# Exploring a nanobody interface with a sensory transduction regulator

The target is a sensory transduction regulator from Azospirillaceae. Its site combines a strand, a helix face and neighbouring loops.

Target sequence: MSRILLTALVAITLTGPARAQTADQPPDPGFSLEVRGGPTDIPPEQFRRDVLAALPPDLLDPARNFTRADGYQRDGRYRMVLLFHRGAEEVATGNLCTAAQAQTLPAPPAKLKDLRSTTHLVAAFCENNKPRASARDQTVGETGPQQASFRFLVADVAKQLFPSGFDVLPGVGAAAPVASP

Starting nanobody: QVQLVESGGGLVQPGGSLRLSCAASGFIGSLGAVAWFRQAPGKEREGVSWLLLIDGSTTYVDSVKDRFTISRHNANNTVYLQMNMLKPEDTAIYYCAARKSHHPTSYPERYQYWGQGTQVTVSS

Folding the sequences together gives this model.
Amino acid sequence: MSRILLTALVAITLTGPARAQTADQPPDPGFSLEVRGGPTDIPPEQFRRDVLAALPPDLLDPARNFTRADGYQRDGRYRMVLLFHRGAEEVATGNLCTAAQAQTLPAPPAKLKDLRSTTHLVAAFCENNKPRASARDQTVGETGPQQASFRFLVADVAKQLFPSGFDVLPGVGAAAPVASP
Amino acid sequence: QVQLVESGGGLVQPGGSLRLSCAASGFIGSLGAVAWFRQAPGKEREGVSWLLLIDGSTTYVDSVKDRFTISRHNANNTVYLQMNMLKPEDTAIYYCAARKSHHPTSYPERYQYWGQGTQVTVSS
């Protein structure tokens, strides 16, 4: 397989290793969440938390996602990779699962008033290096974590990764990557 | 199901104005975003203006920015496109389109509902 030319940014994605820490721990969805290409004016850790907050609630609840399927293991094999970029055109990203960390794409010029302010989201749900599902979508106009279009973009892309519902491991029963309308 | 009907097109001189209307009917509670697309003769259909229904945010392509205004009137379920300072290059069939998702896209194939189109001609 052709290697992705993007320089890999090594991210140690930590699955919530400690259980019973405190009741304030965010829900554990049973996979690592890796977020790339966030806006330069938000610290990466904060942006990841903003993305986590935008995921569909059922996906954040282990009782309602694929973690209830037989054979699920919390050994770090499952990742959701979300890559954000801004611009009029979607940038080719290759296999998000094998380019362990895609490089942060250049931010578009400030004050864009046209399609160059479009936010693209490209996503994969990975088992190790294998993309079990892929999805992509966009929202025209400036968006950020405090805006409805951001929350719905993230939620819709997450739903596209799980076309058979959140309690089914993608790519097993449906065999259908879906481009949601 | 949702139905969209455009109106308000016509012939206008350069520098003139038109207001297009997109009346929505049917199960409109499912809609999240509305857009105006246009198609000039021999060209691909292109988006020009977008409205996100949940918060009213708007976006425009640069070529119409500050000349076109997209707006919504909730009482009659109508979205408008006010077009000012019209130029010959604005001549096209204008289409209203809507999608269920709550974020607008420039990709026409992502819109589930389309009107029939209304002709706008800007000519001396």

At the start, the binder's CDR3 loop runs along target D137 to V140 and reaches the target helix at S149, F152, L153 and D156. CDR2 and the framework contact the helix and nearby loops.

The structures here are computer models, so every effect on binding is predicted rather than measured. Each variant is built on and compared with the incumbent, the best design so far.

## S106→K

What happens when lysine replaces this CDR3 serine? Predicted affinity decreases sharply. Binder S106 hydrogen-bonds to target Q138 through both backbone and side chain. A long, charged lysine may not fit there, but the variant cannot be placed reliably, so its contacts are unknown. Serine stays.

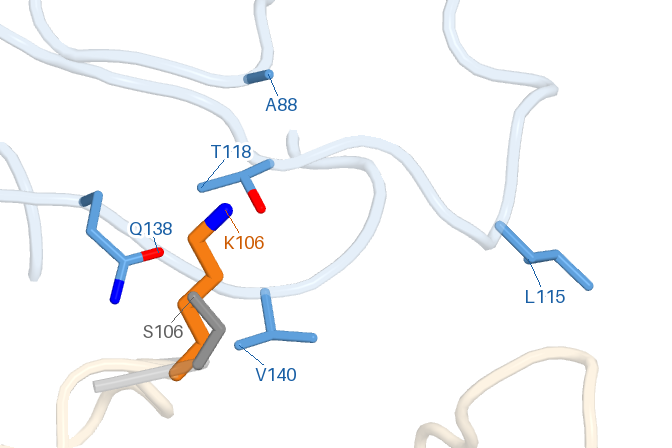
S106→K near target L115, Q138 and V140, with the old side chain gray, the new one orange and target residues blue. These views use one predicted model apiece and draw its polar contacts as dashes; the discussion ignores those that don't recur across predictions.

## P104→R and Y107→L

How does CDR3 respond to arginine at 104 and leucine at 107? The result is a large decrease in predicted affinity. Binder R104 keeps proline's backbone hydrogen bond with target V140 and adds one to target T139, while L107 extends tyrosine's contact with target Q138 to R136 and D137.

New salt bridges appear elsewhere, but binder H103 loses its bond to the target Q138 backbone, and binder L52 leaves target S149. The gains may come at the expense of the loop's fit. Neither substitution is kept.

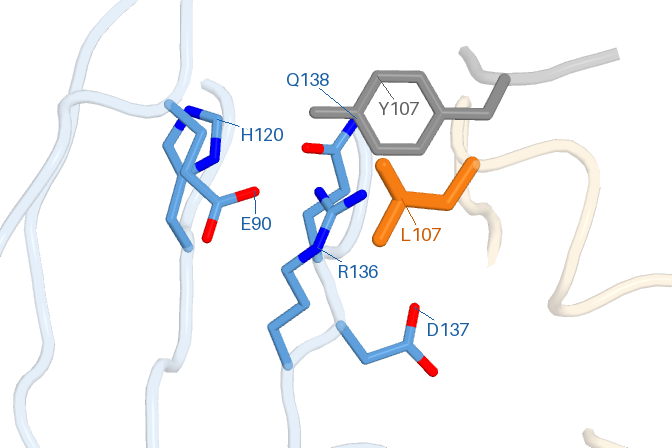
Y107→L beside target R136, D137 and Q138.

## H102→L

What does leucine do in place of this CDR3 histidine? It decreases predicted affinity steeply. Binder H102 rests against target F152, seemingly a suitable neighbour for leucine, yet no dependable pose emerges for the variant. Histidine's flat ring or polarity may matter, and the starting design remains the incumbent.

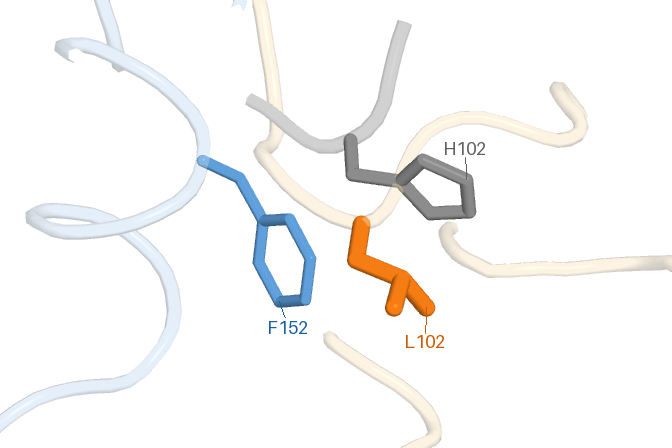
H102→L next to target F152.

## S101→P

And proline, one position earlier in CDR3? Predicted affinity increases. Serine's hydrogen bond to target D156 gives way to proline packing against target F152. Binder I54 and H102 leave that aromatic ring, while binder L52 gains contact with it and with target A148.

Proline offers a nonpolar surface and restricts the backbone, either of which could help. This variant becomes the incumbent.

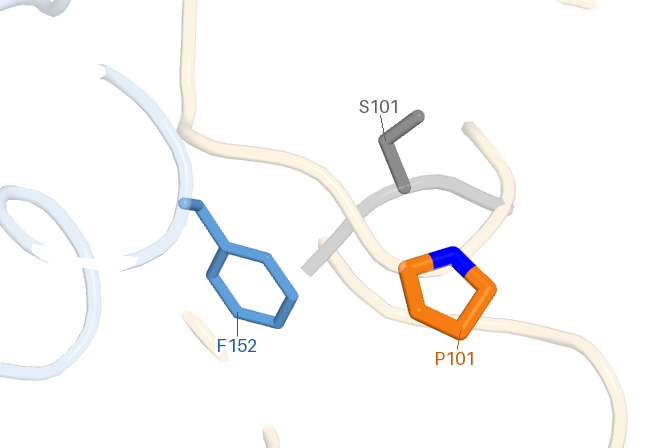
S101→P beside target F152, with the old binder superimposed on the new pose.

## L52→H and Y107→P

What follows from histidine in CDR2 together with proline in CDR3? Predicted affinity decreases greatly. In the incumbent, binder L52 covers target A148, S149 and F152, while binder Y107 touches target Q138 and hydrogen-bonds to target E90.

Histidine brings polarity to a largely nonpolar patch, and proline lacks tyrosine's reach and hydroxyl. Without a trustworthy pose, these explanations remain guesses. Both substitutions are dropped.

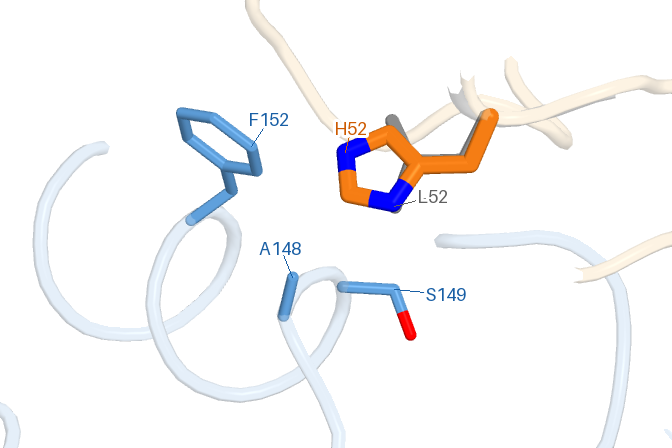
L52→H near target A148, S149 and F152, with the variant overlaid on the earlier design's pose.

## A33→V and L52→V

How do valines in CDR1 and CDR2 fare? Together they increase predicted affinity. Binder position 33 makes no lasting target contact with either residue. The shorter V52 only grazes target A148, giving up leucine's broader contact with the helix. Meanwhile binder H102 settles against target D156, and binder H103 leaves target F152.

The contacts do not readily explain the gain, though the binder's loops may sit together better. Both valines carry forward.

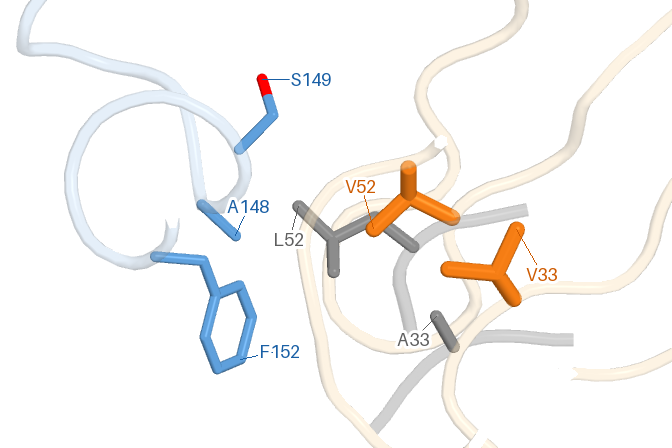
L52→V and A33→V, shown with target A148, S149 and F152.

## I54→N and S106→T

What about asparagine in CDR2 paired with threonine in CDR3? A large decrease in predicted affinity follows. Binder N54 loses isoleucine's faint contact with target A148. Binder S106 by now only brushes the target, whereas T106 lies against target L115 and Q138 and hydrogen-bonds to the latter.

Elsewhere, binder D55 loses a bond to the target A148 backbone, and binder P101 leaves target F152. Threonine's extra methyl may displace the loop, but the two effects cannot be separated. The incumbent stands.

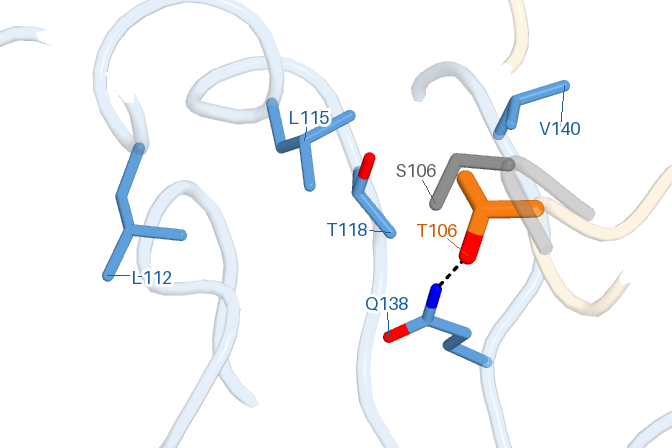
S106→T among target L112, L115, Q138 and V140.

## P104→D

What is the effect of aspartate at this CDR3 proline? Predicted affinity decreases. Binder D104 retains the backbone pairing with target V140 and adds side-chain hydrogen bonds along target T139 to G141. However, binder P101 loses target F152, and binder D55 and S63 lose bonds to target A148 and D114.

The new bonds may not repay the cost of partly burying a charge and loosening the loop. Proline is retained.

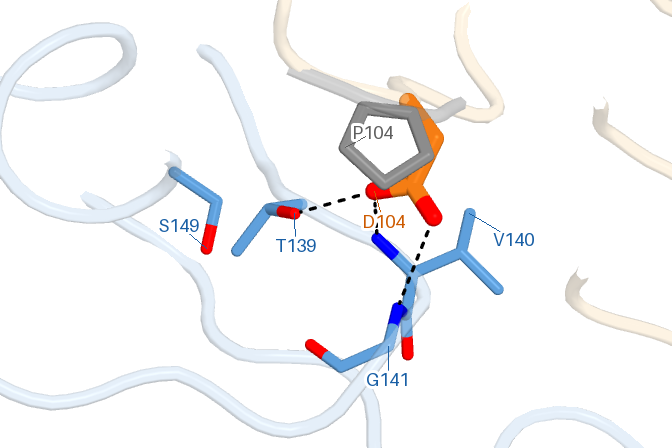
P104→D alongside target T139, V140 and G141.

## H102→P

How does CDR3 take a proline directly after P101? Predicted affinity decreases by a wide margin. Binder H102 touches and hydrogen-bonds to target D156, whereas P102 meets target F152. Binder P101 loses that ring, and H103 loses its bond to the target Q138 backbone.

As with leucine, a nonpolar replacement fares poorly, and consecutive prolines may also distort the loop. Histidine stays.

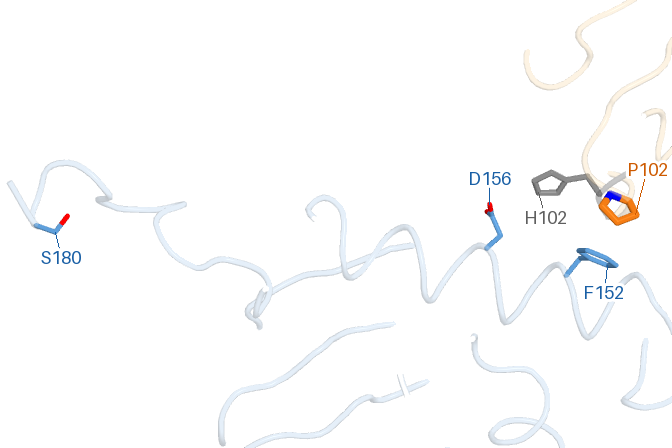
H102→P with target F152 and D156.

## I54→L

Does it matter which isomer occupies this CDR2 position? Predicted affinity is essentially unchanged. Leucine sits more fully against target A148 than isoleucine does, but that small patch apparently contributes little. The incumbent keeps I54.

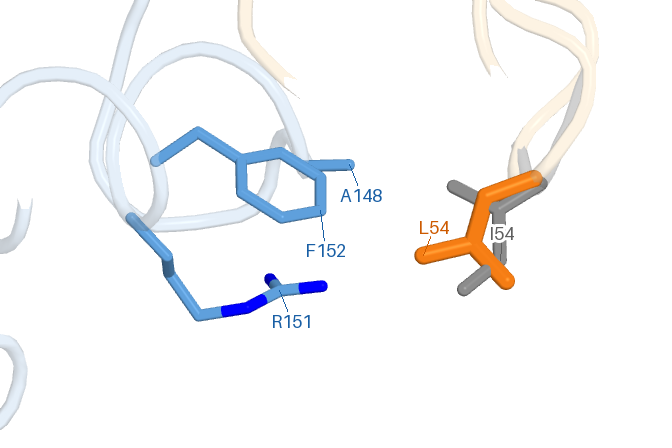
I54→L near target A148, R151 and F152.

## T59→P and P101→A

What if CDR2 gains a proline while CDR3 trades one for alanine? The pair decreases predicted affinity. Binder P59 contacts target V140 as threonine does. Binder A101 loses proline's packing against target F152 and only skims target D156, while binder H103 loses its bond to the target Q138 backbone.

This fits the earlier benefit of P101, although P59 may share responsibility. Neither substitution is adopted.

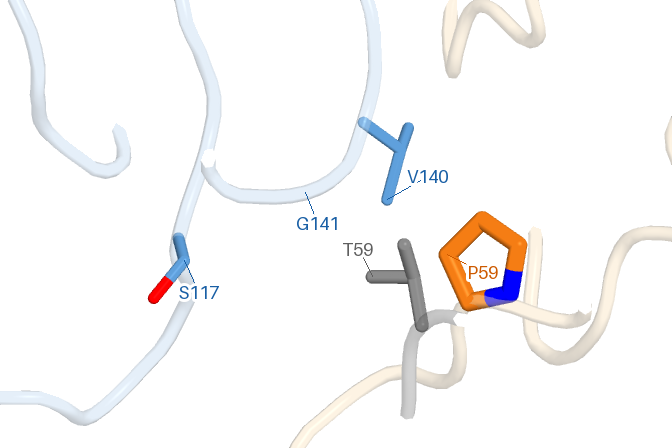
T59→P beside target S117, V140 and G141.

## I54→A

What comes of trimming this CDR2 side chain to a methyl group? Predicted affinity holds about level. Alanine, like isoleucine, makes only glancing contact with target A148. Taken with the leucine variant, this suggests that nonpolar bulk matters little here. The incumbent is unchanged.

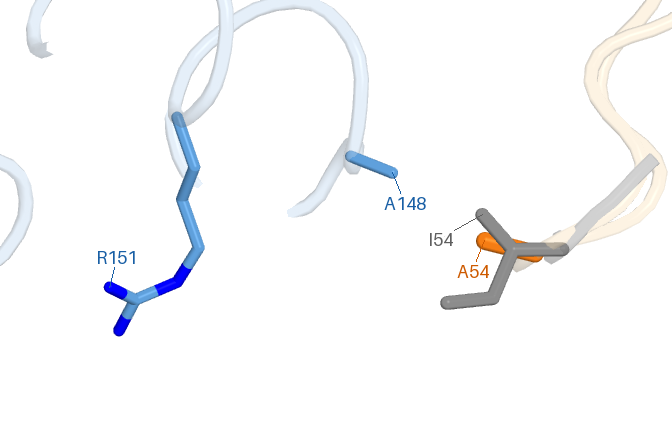
I54→A near target A148 and R151.

## T105→S and S106→A

What happens when two adjacent CDR3 residues shrink? There is an increase in predicted affinity. Binder S105 keeps threonine's light touch on target V140 but not on Q138. Binder A106 exchanges serine's faint contacts for packing against target K111.

The framework also engages: binder E44 forms a salt bridge with target K111, the binder R45 backbone bonds to the same lysine, and binder D62 bonds to the target R116 backbone. Smaller side chains may let this target loop approach more closely. The substitutions enter the incumbent together, with their separate contributions unknown.

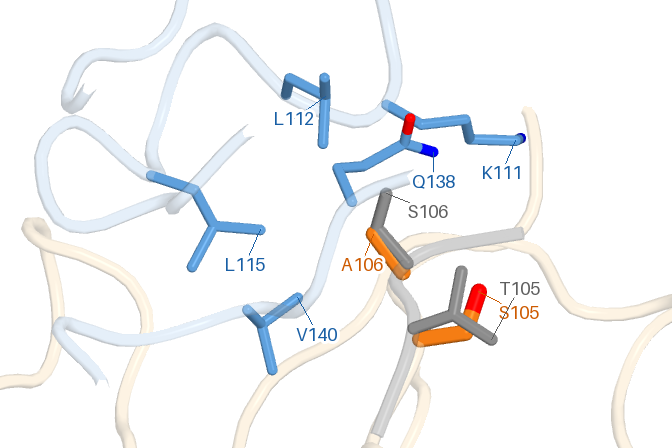
S106→A and T105→S with target K111, L115, Q138 and V140.

## H103→Y

How does a larger aromatic ring fare in the middle of CDR3? Predicted affinity decreases. Binder H103 nestles among target T139, S149, F152 and L153, hydrogen-bonding to target D137 and the Q138 backbone. Tyrosine touches more residues and keeps the D137 bond, but loses the backbone one. Binder R45 also releases target K111.

Histidine's size and ring nitrogens probably suit this space between strand and helix better, and it remains.

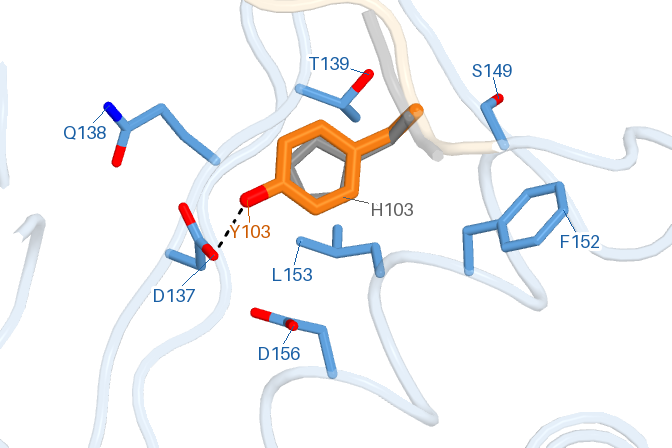
H103→Y amid target D137, Q138, T139, F152 and L153.

## V52→L

What does restoring the original CDR2 leucine do now? It decreases predicted affinity. Binder L52 regains packing against target A148 and S149, but binder T59 loses target G141 and binder A106 loses target K111.

Extra bulk at the helix may shift the binder away from the loops. This variant isolates position 52 and favors valine in the present background, so V52 stays.

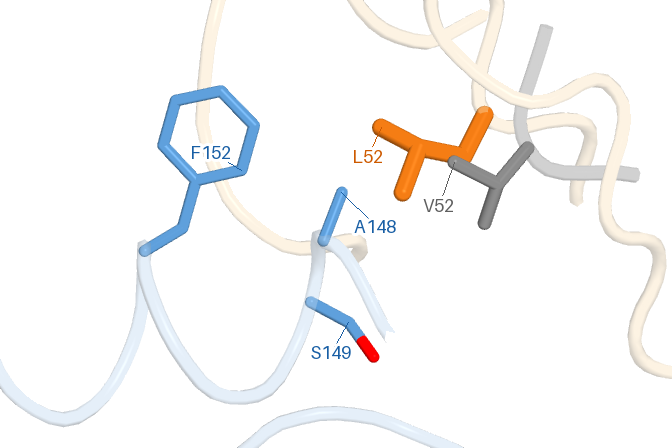
V52→L facing target A148, S149 and F152.

## D55→E and Y107→F

What results from lengthening a CDR2 acid and removing a CDR3 hydroxyl? Predicted affinity decreases. Binder E55 preserves aspartate's bond to the target A148 backbone and adds packing against target Q147 and A148. Binder F107 contacts target Q138, whereas tyrosine leans on target K111.

Binder R45 and D62 lose their hydrogen bonds to target K111 and R116, which may explain the decline, though either substitution could be responsible. Both are discarded.

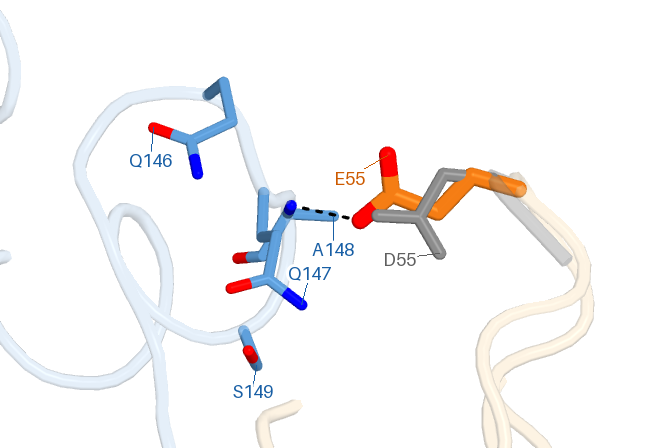
D55→E beside target Q147, A148 and S149.

## The resulting design

The best design carries A33→V, L52→V, S101→P, T105→S and S106→A. Its predicted affinity is far higher than that of the starting nanobody, and its interface is modelled with confidence.

Final sequence: QVQLVESGGGLVQPGGSLRLSCAASGFIGSLGVVAWFRQAPGKEREGVSWLVLIDGSTTYVDSVKDRFTISRHNANNTVYLQMNMLKPEDTAIYYCAARKPHHPSAYPERYQYWGQGTQVTVSS

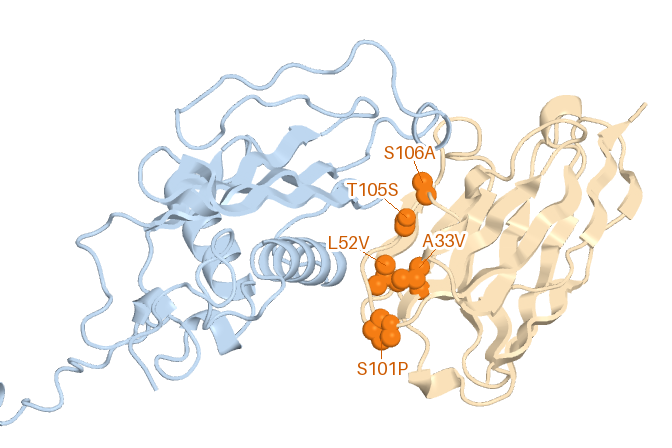
The whole final complex, with the target pale blue, the binder pale orange and side chains that differ from the start as orange spheres.

## What does this target want from a binder?

The predictions favor a CDR3 that spans the target's strand and helix with prolines and histidines. Binder P101 covers target F152, H102 meets target D156, H103 bonds to the strand while packing against the helix, and P104 pairs its backbone with target V140. Binder R110 supplies a positive partner for target D137.

Around that core, they favor compact binder residues: valine at 52, and serine with alanine at 105 and 106. Binder position 54 accepts several nonpolar sizes, while V33 is never tested alone. Binder W50, T59 and V61 provide packing around target L115 and V140, and the binder acids E44 and D62 pair with target K111 and R116.

The predictions disfavor leucine or proline at binder position 102, tyrosine at 103, and probably charge at 104 or added bulk at 106, where some evidence comes from paired substitutions. Extra local contact is a poor guide, since several variants gain it while losing interactions elsewhere, and their predicted affinity decreases.